# A nanobody against the tryptophan patch of RsfS

A tryptophan lies on the β-sheet of RsfS, the ribosomal silencing factor, here from Chloroflexota. Nearby are a second tryptophan on a helix, several acidic side chains and a loop carrying valine and leucine. Our nanobody faces this mixed surface. All structures and binding outcomes here come from computation, and none has been measured.

Target: MQNSTTFARHLVELVADKQAEDIVLLELAKVSVLADYFIMATANSERQIKAITDYAQAESAKDDRKALHVEGDTNSGWVLLDYGDVVLHVMSPTQRAYYRLEDLWRQAPMLLKIQ

Starting nanobody: QVQLVESGGGPVEAGGSLRLSCAASGRTVGFYAFAWFRQAPGKEREFLSVLSWSSGRTSIADSVKGRFTMSRDPAKITVYLQMNGLKPEDTAVYYCAAVLLVLALNPDEASSYDDWGQGTQVTVSS

Predicted structure:
Amino acid sequence: MQNSTTFARHLVELVADKQAEDIVLLELAKVSVLADYFIMATANSERQIKAITDYAQAESAKDDRKALHVEGDTNSGWVLLDYGDVVLHVMSPTQRAYYRLEDLWRQAPMLLKIQ
Amino acid sequence: QVQLVESGGGPVEAGGSLRLSCAASGRTVGFYAFAWFRQAPGKEREFLSVLSWSSGRTSIADSVKGRFTMSRDPAKITVYLQMNGLKPEDTAVYYCAAVLLVLALNPDEASSYDDWGQGTQVTVSS
């Protein structure tokens, strides 16, 4: 199993390959006990949310990484894939903008930002 | 938002055990972190434990580590606090709290939580 940092960076690549936008990788290890990394990504349609989340799960399984939990659905505009150490959020633009997550987590190191 | 209802409190003798329950209402509990706090008379709320619903990852405050355990039951949409070796100083109102995982900055602070139950009283006698 890949270490958490390598896996988190790989998930970013996977969601970017499926045209996710506004991708952010946050390192949480010193600010939260609940996860080591958050990845947030924006998808512009229900179909794109499904494409991204299906692809991420299929590809991460090749590295012996299966989500411990999947929450939400494409028609809700938010799907969470929780791998334990890394949590991936794929959100509609509406959901992404509502929470102002970058402002909230500004104390956490932002390791990557795409688009 | 989730609605939270605590139960399982009551009187118990020192050395005894109780299991508190926090029933959550909602189809989206998997987006949430859940916590237990307690408040003794005249004191501030004290953090006890936090759980991420989606991963099951937990943390327990040092003051109760070894005696208290947090868990969840997905079928009942409920989180639990198992309390063993109870002492009179555990007497308090116990609260369940919830917040979206993406918003769970500083999960050991009460101000991090948006949704709270009404609390359940635990009274430990000698």

Numbering runs sequentially along each chain, without an antibody scheme. Substitutions are always in the nanobody, and each mutant is compared with the baseline, the best design so far.

## CDR1 and CDR2 along the sheet and acidic loop

The binding outlook for F31P with S52V is strongly negative. In CDR1, F31 lies across the target's E71, G72, W78 and L80, while proline reaches only E71. In CDR2, valine rests on target L34, which serine only grazes, and the nanobody's R57 loses a hydrogen bond to target G84. On this baseline, the lost aromatic cover may outweigh the gain.

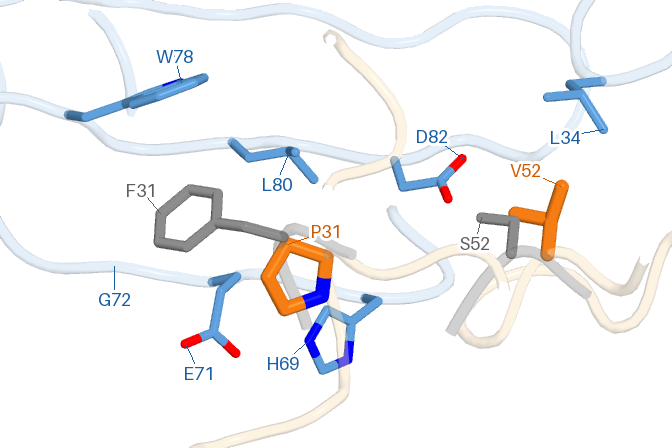
F31P and S52V near target L34, E71, W78 and L80, with old side chains gray, new ones orange and target residues blue. Only one of the repeated predictions is pictured each time, with dashes for its possible hydrogen bonds; some don't hold up in repeat predictions, and the text doesn't count them.

The predicted interface for S54H with R57I is far worse, and the model cannot place the mutant reliably. In the baseline's CDR2, S54 hydrogen-bonds to target D82. R57 forms a salt bridge with target D36 and hydrogen-bonds to the backbone of V33 and G84, chemistry that isoleucine cannot supply.

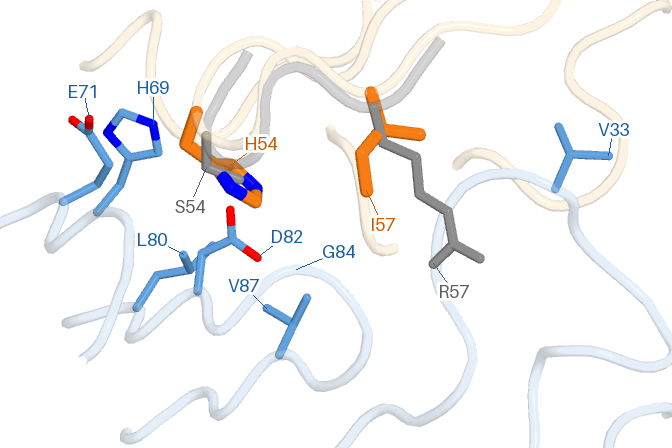
S54H and R57I near target V33, H69, D82 and G84.

G30A with R57D is predicted to make a much weaker binder, again without a dependable pose. G30 only skims the target's sheet. Aspartate at 57 would put a negative charge beside target D36 and D85, so repulsion is plausible, though the pair is not separated.

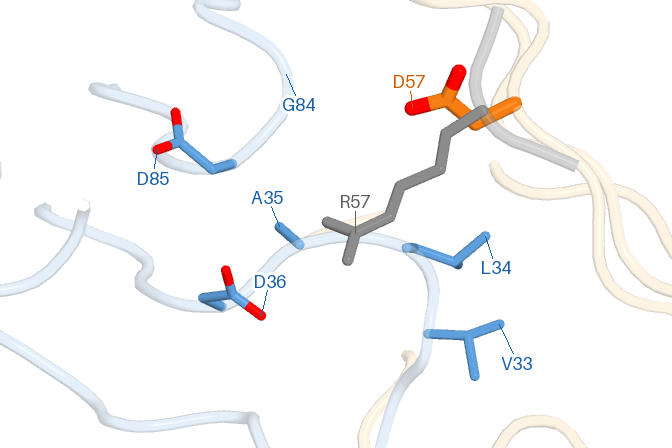
R57D beside target V33 to D36, G84 and D85.

For F31G with L100M, the binding outlook is negative. Glycine gives up the ring's packing on the sheet, and methionine in CDR3 keeps target W78 but loses Y99. The nanobody's T28 gains a hydrogen bond to target E71, while S55 and R57 lose theirs to D82 and G84. The exchange seems unprofitable.

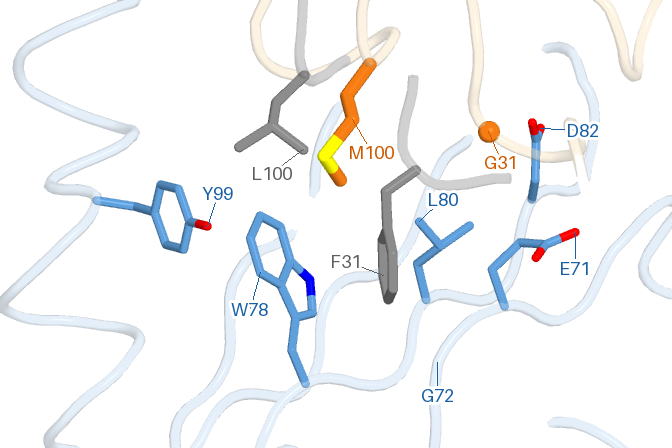
F31G and L100M near target E71, W78, L80 and Y99.

G30K with R57S gives a far poorer predicted interface and no trustworthy pose. Serine is polar, but short and uncharged, so it is unlikely to replace arginine's bridge to target D36. Lysine may also be awkward in place of CDR1's flexible glycine.

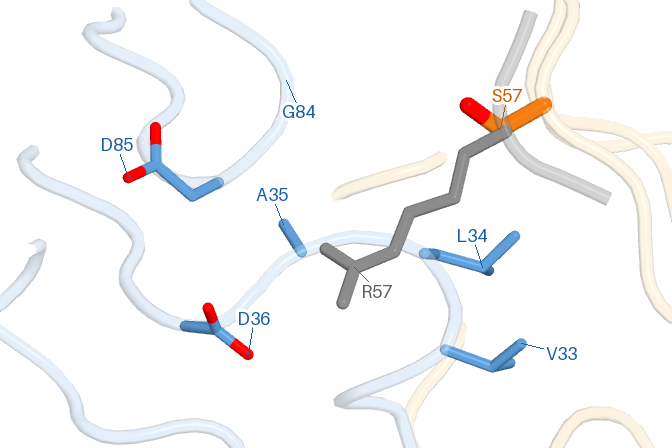
R57S facing target V33 to D36, G84 and D85.

S52I with R57M is expected to bind much more weakly, and its placement is uncertain. Isoleucine adds bulk near target L34. Methionine has much of arginine's reach without its charge or hydrogen-bond donors, suggesting that length alone may not satisfy this loop.

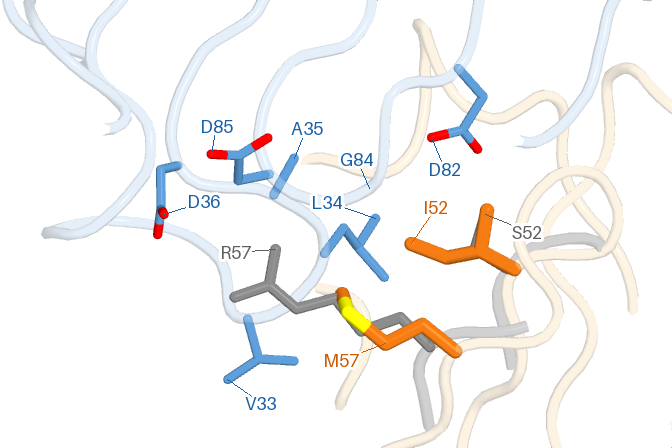
R57M and S52I near target L34, D36 and D82.

The binding outlook for G30Y with P107L is strongly negative. Tyrosine settles against target H69 and E71, and leucine in CDR3 against L34, where the old residues hardly touch. However, the nanobody's S54 loses target H69, its R57 loses the G84 hydrogen bond, and its L101 loses V87. The added bulk may displace useful neighbors.

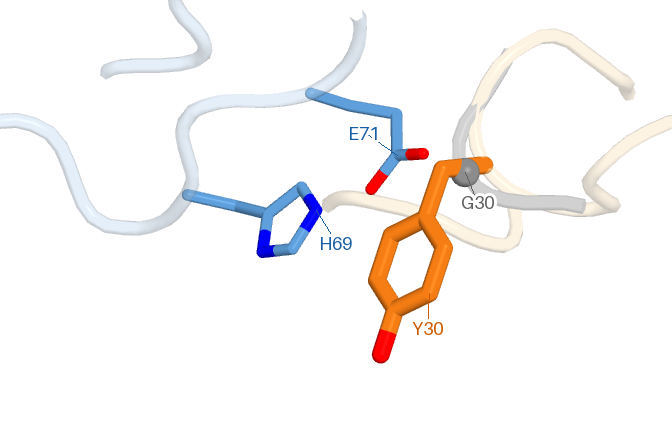
G30Y beside target H69 and E71.

## CDR3 at the helix, and its supporting loops

With L103F alone, the predicted interface is far worse. The leucine packs against Y99 and L104 of the target's helix, while the phenylalanine mutant has no convincing pose. The ring may not fit with CDR3 as it stands, but there are no contacts to confirm that.

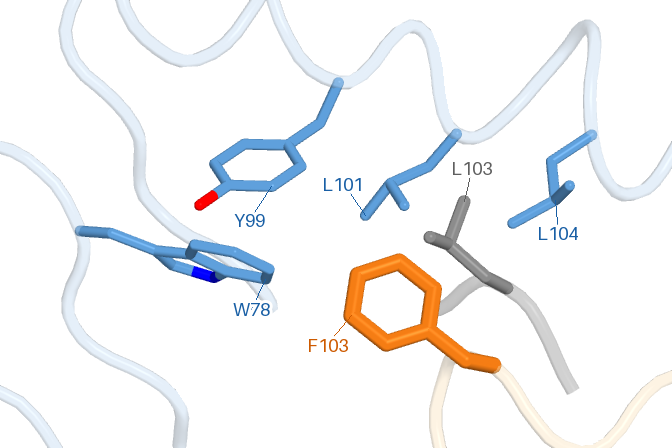
L103F near target W78, Y99, L101 and L104.

V102T with L105A is predicted to bind more strongly, and becomes the baseline. Threonine keeps valine's contacts with target H89 and L101 and its backbone hydrogen bond to W105, though it loses W78. Alanine touches both target L104 and W105, where leucine touches only W105. A smaller side chain may let CDR3 sit closer, and a hydroxyl could suit the neighboring histidine, but neither substitution can take sole credit.

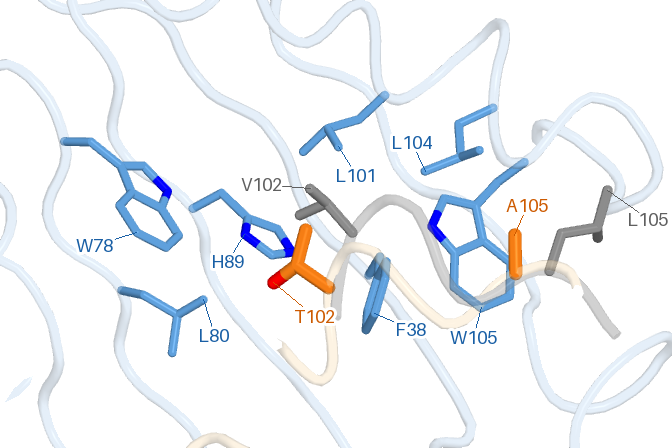
V102T and L105A near target W78, H89, L101, L104 and W105.

For A104Y, the binding outlook is strongly negative, with no reliable pose. This CDR3 alanine only brushes target L34 and W105. Such light contact need not mean spare room, and tyrosine may simply be too large.

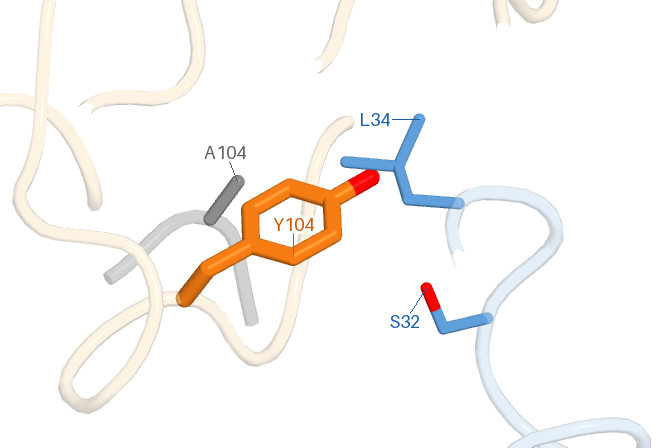
A104Y near target S32 and L34.

The predicted interface for R57G with A105G is far worse, and the model finds no settled arrangement. The pair removes both the salt bridge to target D36 and the methyl group against target L104 and W105. The glycines could also loosen their loops.

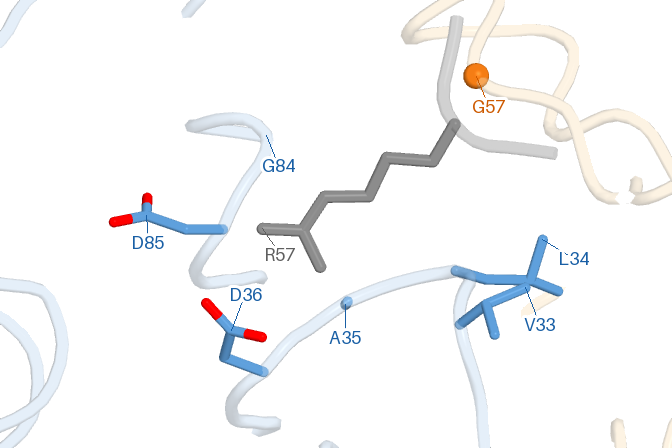
R57G beside target V33 to D36, G84 and D85.

F31K with R57G makes a much weaker predicted binder, also with no dependable pose. In this baseline F31 covers target H69, E71, L80, D82 and V87. Lysine might suit the acids there, but any benefit fails to rescue a mutant lacking the bridge to D36.

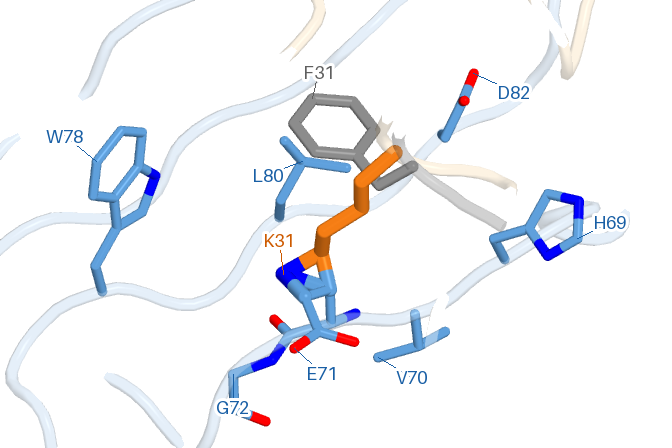
F31K near target H69, E71, W78, L80 and D82.

L103F, now alongside T102 and A105, has a positive binding outlook and joins the baseline. Here leucine packs only on target L104, whereas phenylalanine reaches W78, Y99, L101 and L104, an aromatic and greasy pocket well suited to a ring. The same substitution fared badly before, so the changes at 102 and 105 probably make room for it.

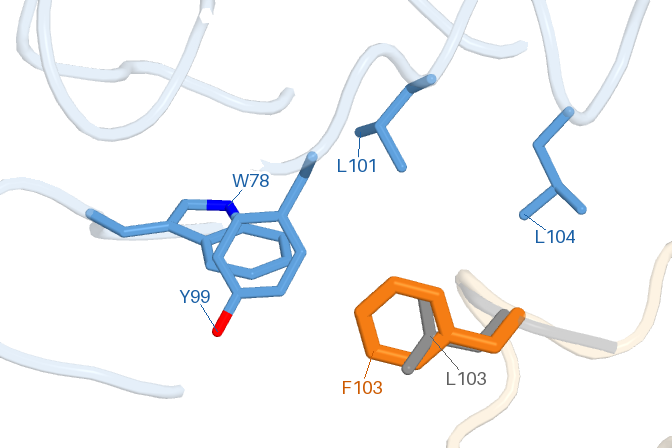
L103F among target W78, Y99, L101 and L104.

## The rim of the site

F31P with S52V, tried on this new baseline, gives a better predicted interface and is carried forward. Proline keeps target E71 and D82 but gives up L80 and V87, and valine again packs on L34. This time the nanobody's R27 gains a salt bridge to target E71, and its L100 gains W78. With CDR3 remodelled, the ring at 31 may be dispensable, letting CDR1 engage through charge.

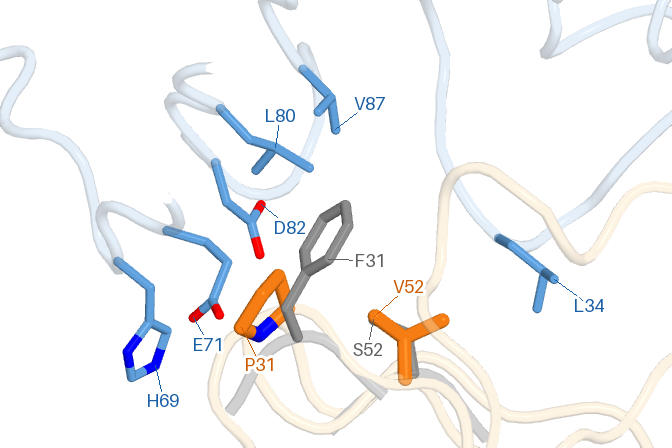
F31P and S52V near target L34, E71, L80, D82 and V87.

A105R is predicted to weaken binding. Arginine touches target L104 and W105 just as alanine does, but the nanobody's L100 loses target L80. A long, charged side chain may nudge CDR3 away from the sheet.

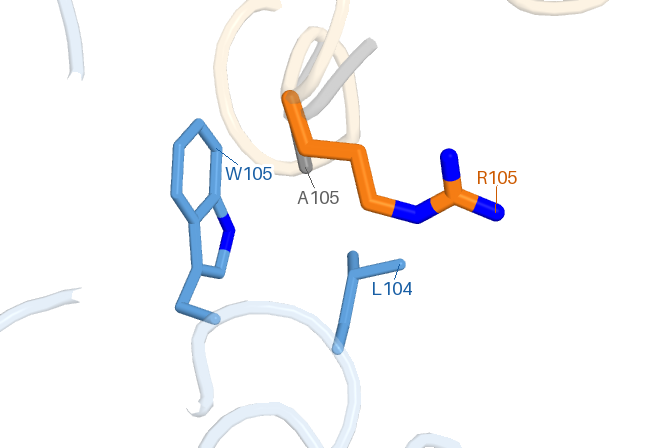
A105R against target L104 and W105.

The binding outlook for R27H with S59L is about neutral, so the baseline stays. Histidine trades the salt bridge to target E71 for a hydrogen bond. Leucine grazes target V33 much as serine does, and the nanobody's V50 loses L34. A hydrogen bond may be enough for E71, unless the two substitutions offset each other.

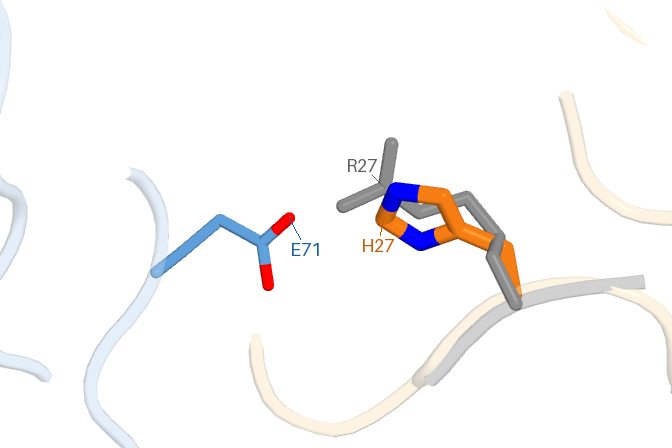
R27H beside target E71.

For V50K with R57Y, the predicted interface is far worse and the pose unreliable. Lysine puts a charge where valine packs on target L34, and tyrosine cannot form the salt bridge to D36. Either could be costly.

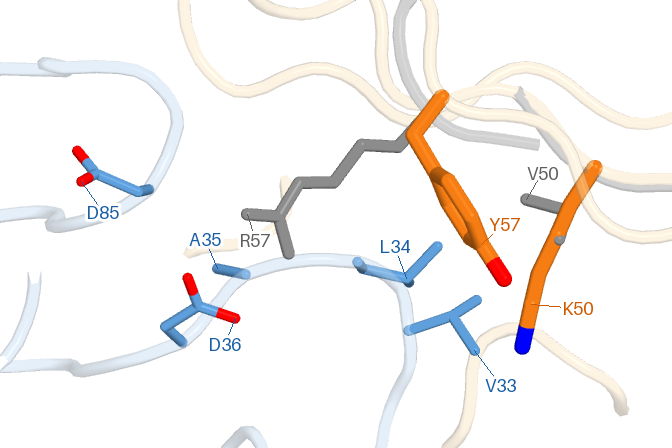
R57Y and V50K near target V33 to D36 and D85, with the mutant laid onto the baseline's pose.

## What the RsfS surface favors

The best design carries F31P, S52V, V102T, L103F and L105A. It is predicted to bind far better than the starting nanobody, with a confidently modelled interface.

Final nanobody: QVQLVESGGGPVEAGGSLRLSCAASGRTVGPYAFAWFRQAPGKEREFLSVLVWSSGRTSIADSVKGRFTMSRDPAKITVYLQMNGLKPEDTAVYYCAAVLLTFAANPDEASSYDDWGQGTQVTVSS

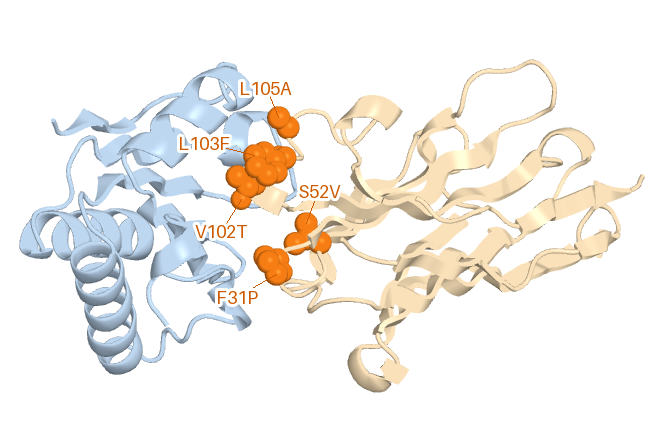
The final complex, with the target pale blue, the nanobody pale orange and side chains that differ from the start as orange spheres.

At the center, the predictions favor a CDR3 with phenylalanine at 103, among target W78, Y99, L101 and L104. It needs compact neighbors: alanine at 104 and 105, and threonine at 102, which in the final model hydrogen-bonds to target H89. The nanobody's L100 covers target W78 and L80.

At the target's loop, they favor arginine at 57, paired with D36. Every mutant replacing it fares far worse, though each also carries a second substitution. Nonpolar V50, V52, L101 and P107 on the nanobody surround target L34. Along the sheet, the favored partners are polar: S54 for target D82, and T28 plus arginine or perhaps histidine at 27 for E71.

The predictions argue against losing the charge at 57, adding bulk at 104 or 105 and, less certainly, enlarging G30 or P107. They also make order matter: F103, and P31 with V52, are favored only once the surrounding interface has changed, so a substitution that fails on one baseline can deserve another try.